Scientist: The target is a signal transduction protein with CBS domains from Candidatus Thermoplasmatota.

Target sequence: MKKVRDIRNLITPNASVVYENASLSKIAEEMIKDPKTTAVYVIDENKKLKGVIPLDELIQYIYYEYIPQDYIMYHFPLVLSNDATAQDIMLPPVYVKDTDTITDAFKKMFKNRMKEVPVVDEDMHVIGDLNMLELIMAWLSSVKNAD

Starting binder: MEGLKIARARYPNGEGHSFLPKDKADPELRERFQRIVDRHRADPGLTVEVISPETKEEVRRELEELLEEVERRGADDDYSWRLRRILRRFLEEA

In silico complex, binder last:
């Protein structure tokens, strides 16, 4: 059975990370560095994973004032800030491990609506990245081998 | 705490949200806050209240009420988690 470690280096081998005090500009720079990036991961001074910033959350935070009125989600909290940092906008840390099966990784990504998740070690250090593109590649390989 | 404003936008069933400027002295942030308040007031289904708490204890009470409301709604743990962290830091600075 294939594991996260078998596929995570195929397309997105490197995780995009920022520290908790990173500015919005720094987060945005990390997000746009590679067109395959859809999330930036937040780490503390000991490099332990603290949270995640999906592209969809980042763009809504930056462009909140331009969201059409009838699409605003009323439970989206608004503490207005010009100096927001990564720790202000991050969501809970969703992650997978090298030893997870790709099926279990998919379930976690689906449940949390994540297209990309960090891969961590036993100390919660980010050691890699898992992208849904890598899940597609694994499926494609299985179909081609069956033929 | 002087000049701090909190806007509360609610439908009759109690659903809605609240927002406030983090830096009450920042003129650009106050203008942004007012634009958002005005947008919400244009929705005939919302009741929008702007309050100006005068003491740290009043600010704390209002923000704790926001946290309780989010938890009562059975809200997405992700949003509750983030809101709780932001408001706690805001309260420590207040």
């Amino acid at each position: 059975m294939k594991k996260v470690r078998d596929i995570r280096n195929l397309i997105t081998p490197n995780a995009s990370v920022v520290y908790e005090n990173a500015s919005l500009s720094k987060i945005a720079e990390e997000m746009i560095k590679d067109p395959k990036t859809t999330a930036v991961y937040v780490i503390d001074e000991n490099k332990k994973l603290k949270g995640v910033i999906p592209l969809d959350e980042l763009i809504q935070y930056i462009y909140y004032e331009y969201i059409p009125q009838d699409y605003i989600m009323y439970h989206f909290p608004l503490v207005l800030s010009n100096d927001a940092t990564a720790q202000d906008i991050m969501l809970p840390p969703v992650y997978v491990k090298d030893t997870d099966t790709i099926t279990d990784a998919f379930k976690k990504m689906f449940k949390n609506r994540m297209k990309e998740v960090p891969v961590v070690d036993e100390d919660m250090h980010v050691i890699g990245d898992l992208n849904m593109l890598e899940l597609i590649m694994a499926w494609l390989s299985s179909v081609k081998n069956a033929d | 705490m002087e000049g701090l404003k909190i806007a509360r936008a609610r439908y009759p069933n109690g659903e809605g949200h609240s927002f406030l400027p983090k830096d009450k002295a920042d003129p650009e942030l106050r203008e942004r806050f007012q634009r958002i308040v005005d947008r919400h007031r244009a929705d005939p289904g919302l009741t929008v209240e702007v309050i100006s708490p005068e003491t740290k204890e009043e600010v704390r009470r209002e923000l704790e009420e926001l946290l309780e409301e989010v938890e009562r709604r059975g809200a997405d743990d992700d949003y509750s988690w983030r809101l709780r962290r932001i408001l706690r830091r805001f309260l420590e600075e207040a």

Colleague: All structures and outcomes here are computed predictions, not measurements.

Scientist: What does L20→F do in the binder's second strand?

Colleague: Predicted binding is stronger, and this becomes the parent, the design we edit next. Like leucine, phenylalanine makes backbone hydrogen bonds with target L78 and L80 and rests against V79. It also reaches L78, which may bury more nonpolar surface.

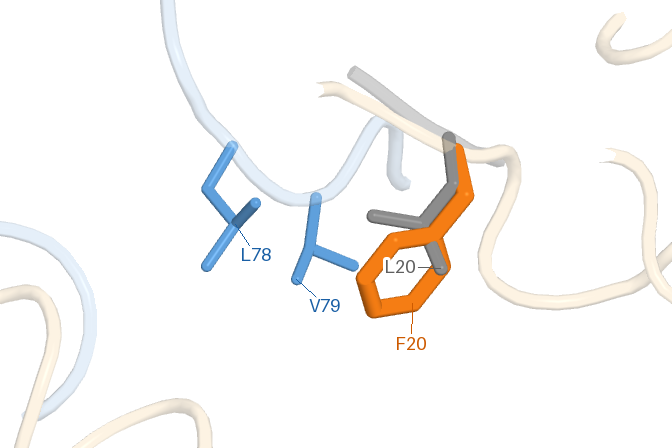
L20→F beside target L78 and V79, with the old side chain gray, the new one orange and target residues blue. Dashes in these pictures mark polar contacts in a single prediction; only those that persist from model to model count as bonds in the text.

Scientist: And Y11→F, in the first strand?

Colleague: Predicted affinity falls, so the parent stays. Tyrosine lies against target M73, while the variant cannot be placed reliably. The contacts don't explain why the hydroxyl would matter.

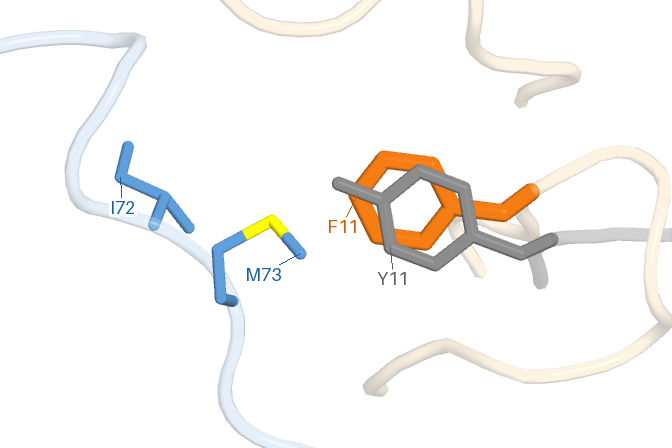
Y11→F near target I72 and M73.

Scientist: How about R39→F, in the first helix?

Colleague: It is predicted to be deleterious and is dropped. Arginine hydrogen-bonds to target Q69 and the backbone of E65 and I67. The ring touches E65, Q69 and I72, but only a backbone bond to Q69 survives, suggesting that this site prefers a hydrogen-bond donor.

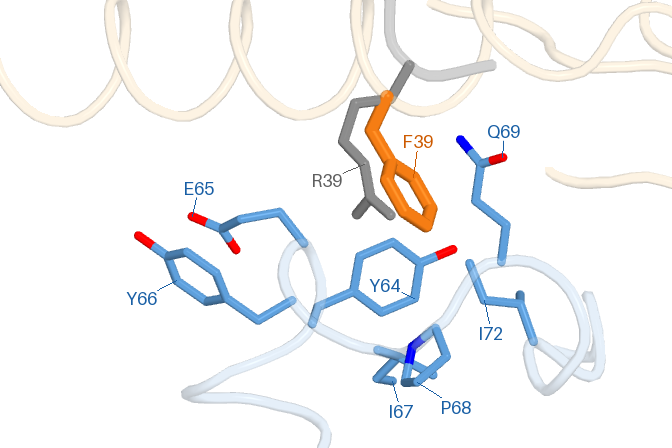
R39→F among target E65, I67, Q69 and I72.

Scientist: What comes of F19→V/F20→K, in the second strand?

Colleague: Predicted binding is far weaker, and neither edit is kept. The parent's rings cover target F76, L78 and V79; the variant has no dependable placement. Shrinking one side chain and charging the other probably suits this oily patch poorly, though their effects can't be separated.

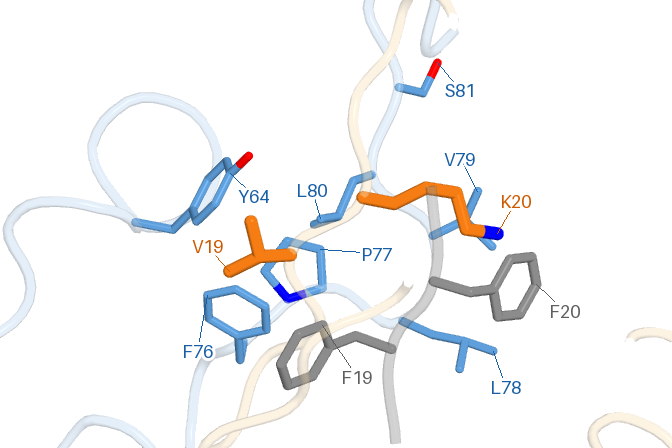
F19→V/F20→K laid onto the parent's pose, near target F76, L78, V79 and L80.

Scientist: What about R85→Y, in the third helix?

Colleague: Predicted affinity falls sharply, so arginine stays. It only grazes target Q87 and M90, yet with tyrosine the binding arrangement becomes uncertain. Such light contacts don't account for the loss.

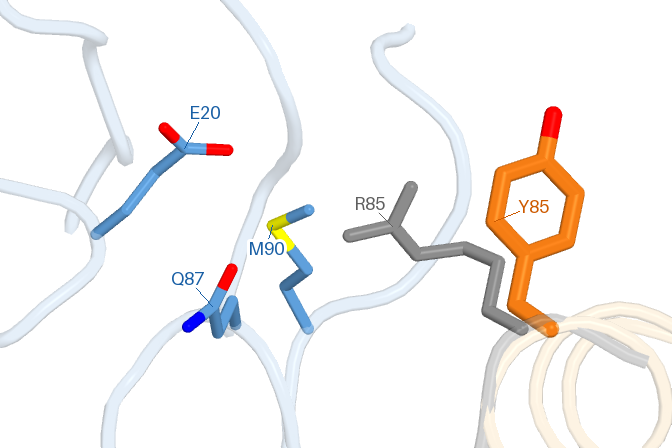
R85→Y laid onto the parent's pose, near target E20, Q87 and M90.

Scientist: Back in the first strand, what does Y11→M do?

Colleague: It is predicted to be highly damaging and is discarded. A flexible chain replaces the ring against target M73, and no reliable complex emerges. Since phenylalanine also fares worse in this parent, hydrophobicity alone seems insufficient.

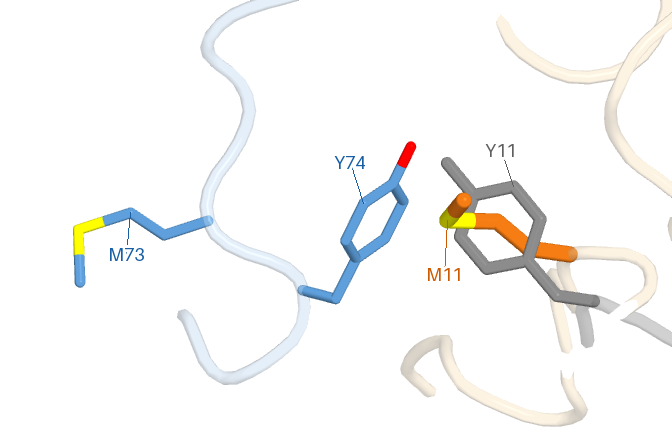
Y11→M beside target M73 and Y74.

Scientist: And S18→V, in the second strand?

Colleague: Predicted binding is greatly improved, giving a new parent. Serine hardly reaches target L78, whereas valine nestles against L78 and L80. The binder shifts: its H17 and F19 gain backbone hydrogen bonds with target L78, and its Y11 moves from target M73 to Y74. Valine is nonpolar and favors strands, so it plausibly helps both packing and pairing.

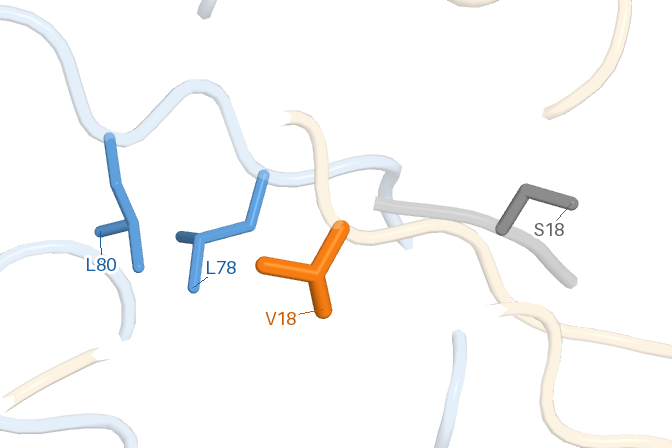
S18→V by target L78 and L80, with the old binder laid onto the new pose.

Scientist: How does R82→E fare in the third helix?

Colleague: Predicted binding is much reduced, so the parent stands. Arginine forms a salt bridge with target E57, bonds to the backbone of I89 and M90, and lies along F76, P77 and L91. Glutamate leaves the placement uncertain, perhaps because it brings negative charge near E57 and nonpolar groups.

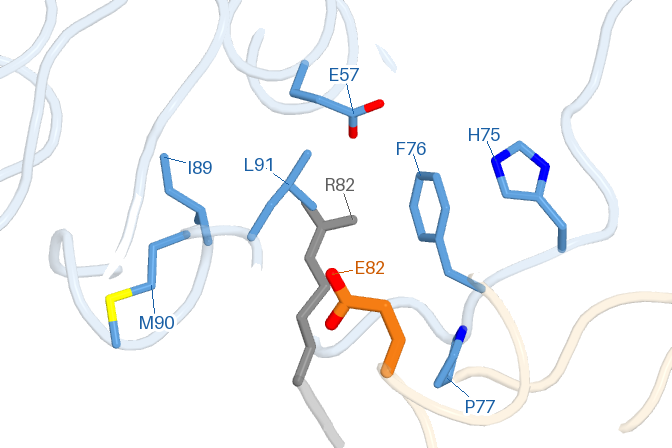
R82→E among target E57, F76, P77 and L91.

Scientist: What about R82→M?

Colleague: That is predicted to be beneficial and is carried forward. Methionine gives up the salt bridge and hydrogen bonds but contacts target F76, P77, I89, M90 and L91. A flexible, uncharged chain apparently suits this largely hydrophobic site better.

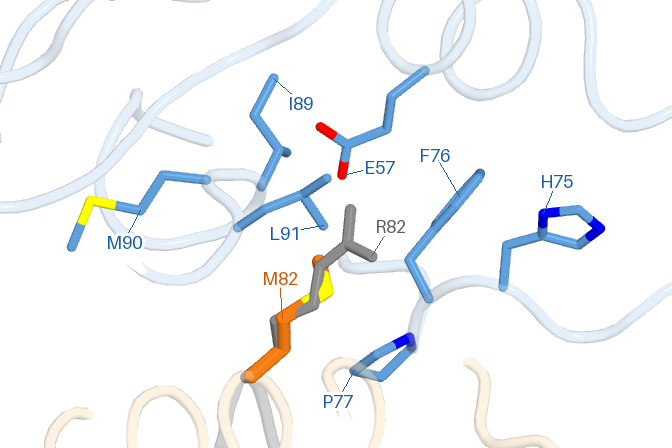
R82→M among target F76, P77, I89, M90 and L91.

Scientist: And F19→Y, in the second strand?

Colleague: Predicted affinity falls steeply, and phenylalanine stays. Both residues make backbone hydrogen bonds with target L78 and L80. Elsewhere binder H40 loses its hydrogen bond to target Y74, but the local contacts offer no explanation.

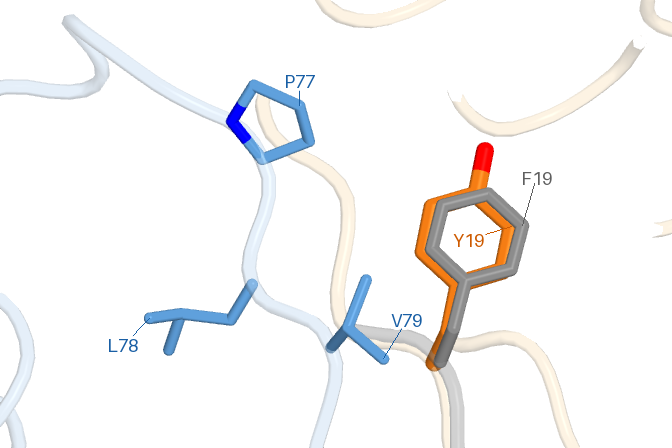
F19→Y beside target P77, L78 and V79.

Scientist: What happens with F20→M/R89→K, in the second strand and third helix?

Colleague: The pair is predicted to be neutral, so the parent is retained. Methionine meets target L80 as phenylalanine does, and lysine preserves the contact with target Q87 and the salt bridge to D88. Each seems to conserve the relevant chemistry.

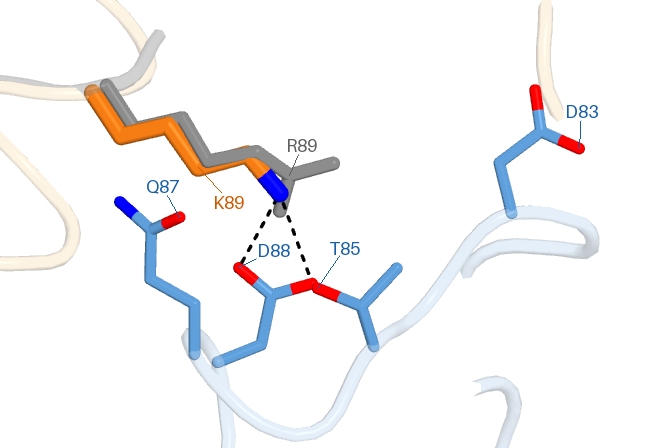
R89→K near target Q87 and D88.

Scientist: How about Y11→F/D43→N, in the first strand and a loop?

Colleague: Predicted affinity rises, and both edits enter the parent. Either ring at binder position 11 rests on target Y74, while asparagine bonds to the backbone of target Q69, a residue aspartate also hydrogen-bonds. Y11→F alone is unfavorable in the earlier pose, but this parent differs, so neither edit can take sole credit.

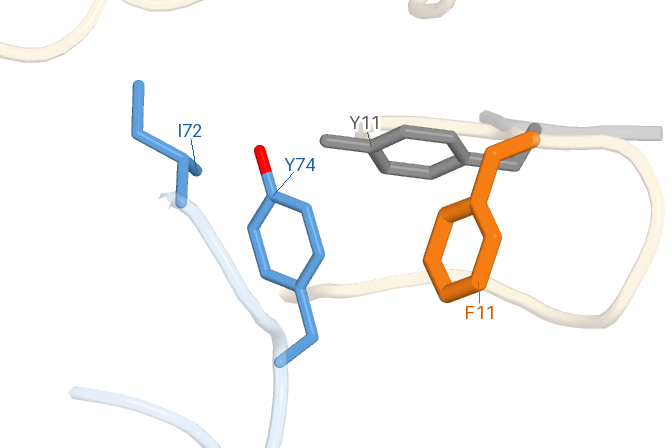
Y11→F beside target I72 and Y74.

Scientist: What does H40→A do in the first helix?

Colleague: It is predicted to be tolerated, with no clear gain, so histidine stays. Histidine touches target Y64, I72 and Y74 and hydrogen-bonds to Y74; alanine makes no lasting contact. Those interactions may be dispensable, or offset by gains such as a salt bridge from binder K24 to target D83.

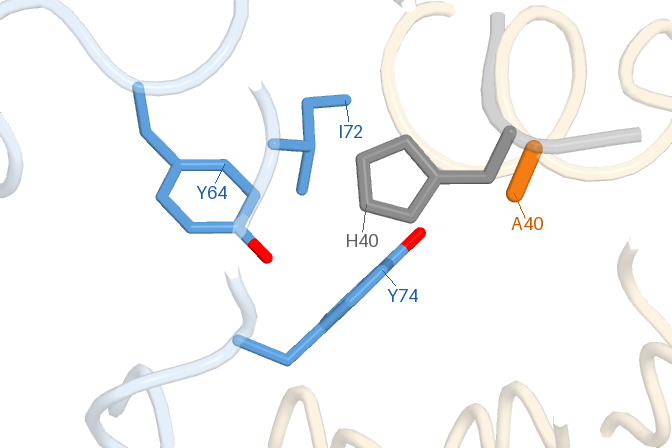
H40→A near target Y64, I72 and Y74.

Scientist: And M82→E, in the third helix?

Colleague: Predicted binding is far weaker, so methionine remains. Glutamate touches the same target residues, F76, P77 and L91, but burying its charge there is probably costly. Binder W81 also loses contact with target M90.

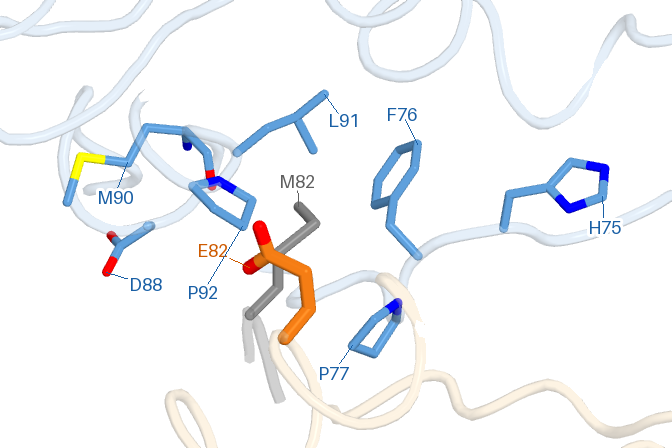
M82→E among target F76, P77 and L91.

Scientist: What about R85→F, a turn along that helix?

Colleague: It is predicted to be strongly deleterious and is left out. In this parent, arginine touches target M90 and forms a salt bridge with E20. The ring contacts M90, L91 and P92 but cannot pair with the charge. That may contribute, although tyrosine also fares badly in a parent lacking the bridge.

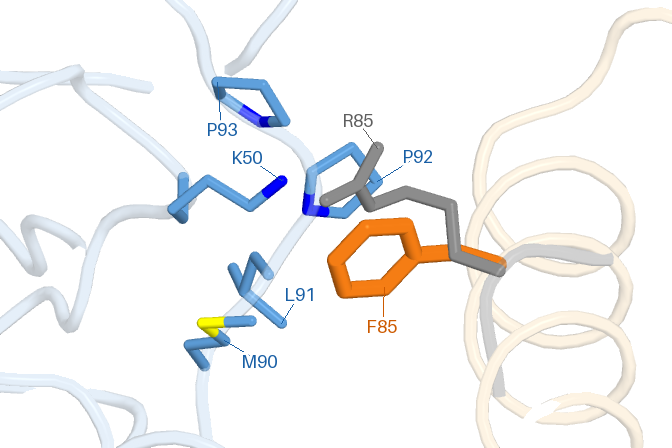
R85→F near target M90, L91 and P92, with the old binder laid onto the new pose.

Scientist: How does M82→F turn out?

Colleague: Predicted affinity falls a long way, and the parent holds. The ring keeps target F76, P77 and L91 and adds I89 and M90, but binder R85 loses its bridge to target E20. Its rigid bulk may disturb the surrounding fit.

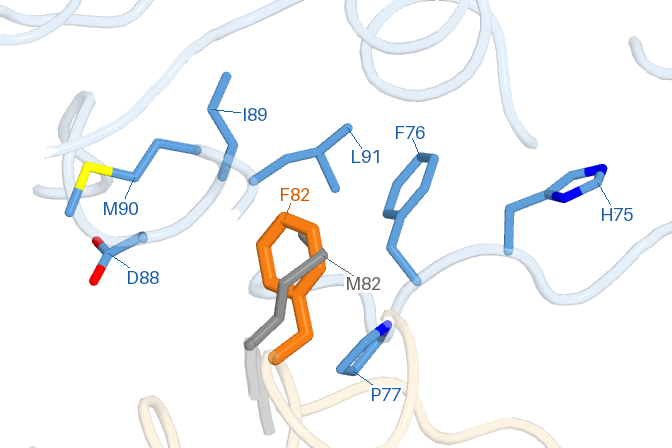
M82→F among target F76, P77, I89, M90 and L91.

Scientist: And L29→T/W81→F, in the first and third helices?

Colleague: Predicted binding is greatly reduced, so neither is adopted. Threonine retains leucine's contact with target L80 but loses S81 and N82. Phenylalanine spans target M90 through P93, like tryptophan, with a smaller ring. Either edit could bury less surface, and this trial doesn't separate them.

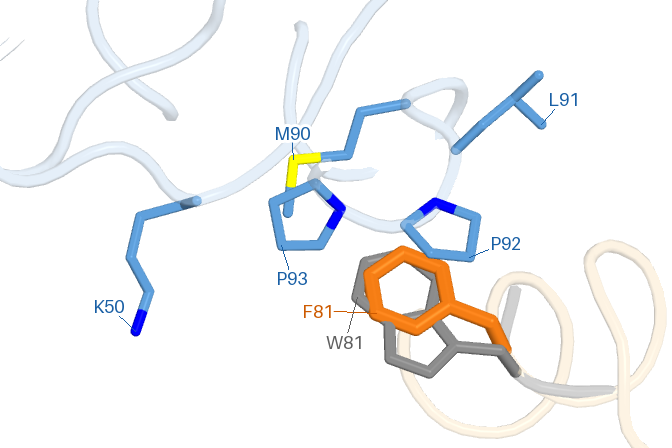
W81→F against target M90, L91, P92 and P93.

Scientist: What does W81→L do?

Colleague: It is predicted to be very damaging, and tryptophan stays. Of the target stretch from M90 to P93, leucine reaches only P92, suggesting that a broad ring is needed to cover it.

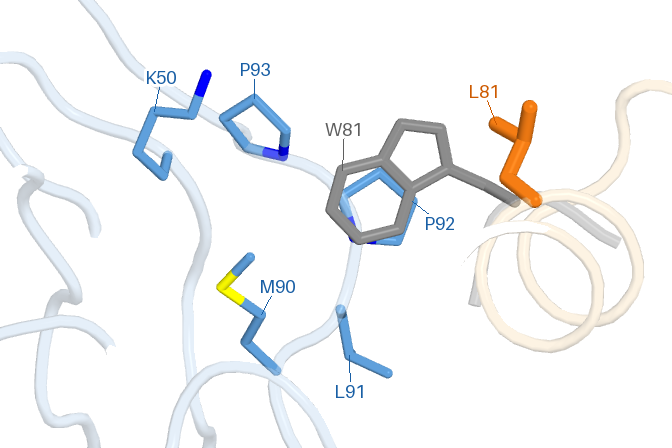
W81→L near target M90, L91, P92 and P93.

Scientist: Which design is best overall?

Colleague: The one carrying Y11→F/S18→V/L20→F/D43→N/R82→M, with far stronger predicted binding than the start.

Its sequence: MEGLKIARARFPNGEGHVFFPKDKADPELRERFQRIVDRHRANPGLTVEVISPETKEEVRRELEELLEEVERRGADDDYSWMLRRILRRFLEEA

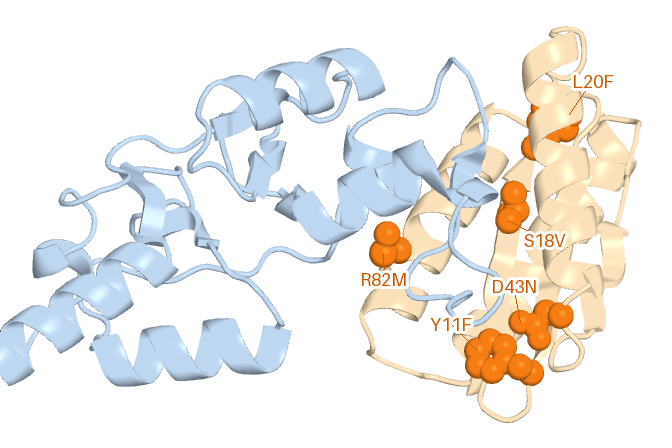
The final complex, with the target pale blue, the binder pale orange and side chains that differ from the start as orange spheres.

Scientist: So what does this target want from a binder?

Colleague: The predictions favor a strand that pairs with target L78 and L80 and offers nonpolar side chains: valine at binder position 18, phenylalanine at 19, and phenylalanine or perhaps methionine at 20. In the binder's third helix they favor broad W81 over target M90 through P93, flexible M82 against target F76, P77 and L91, and arginine at 85. Either positive residue tried at binder position 89 seems to serve opposite target D88. Binder R39 supplies hydrogen bonds to the target backbone, and binder F11 and N43 are favored together.

They disfavor glutamate or phenylalanine at binder position 82, aromatic replacements at 39 or 85, tyrosine at 19, methionine at 11 and leucine at 81. Touching more target residues is not enough: the predictions appear to reward side chains whose shape and polarity match the site.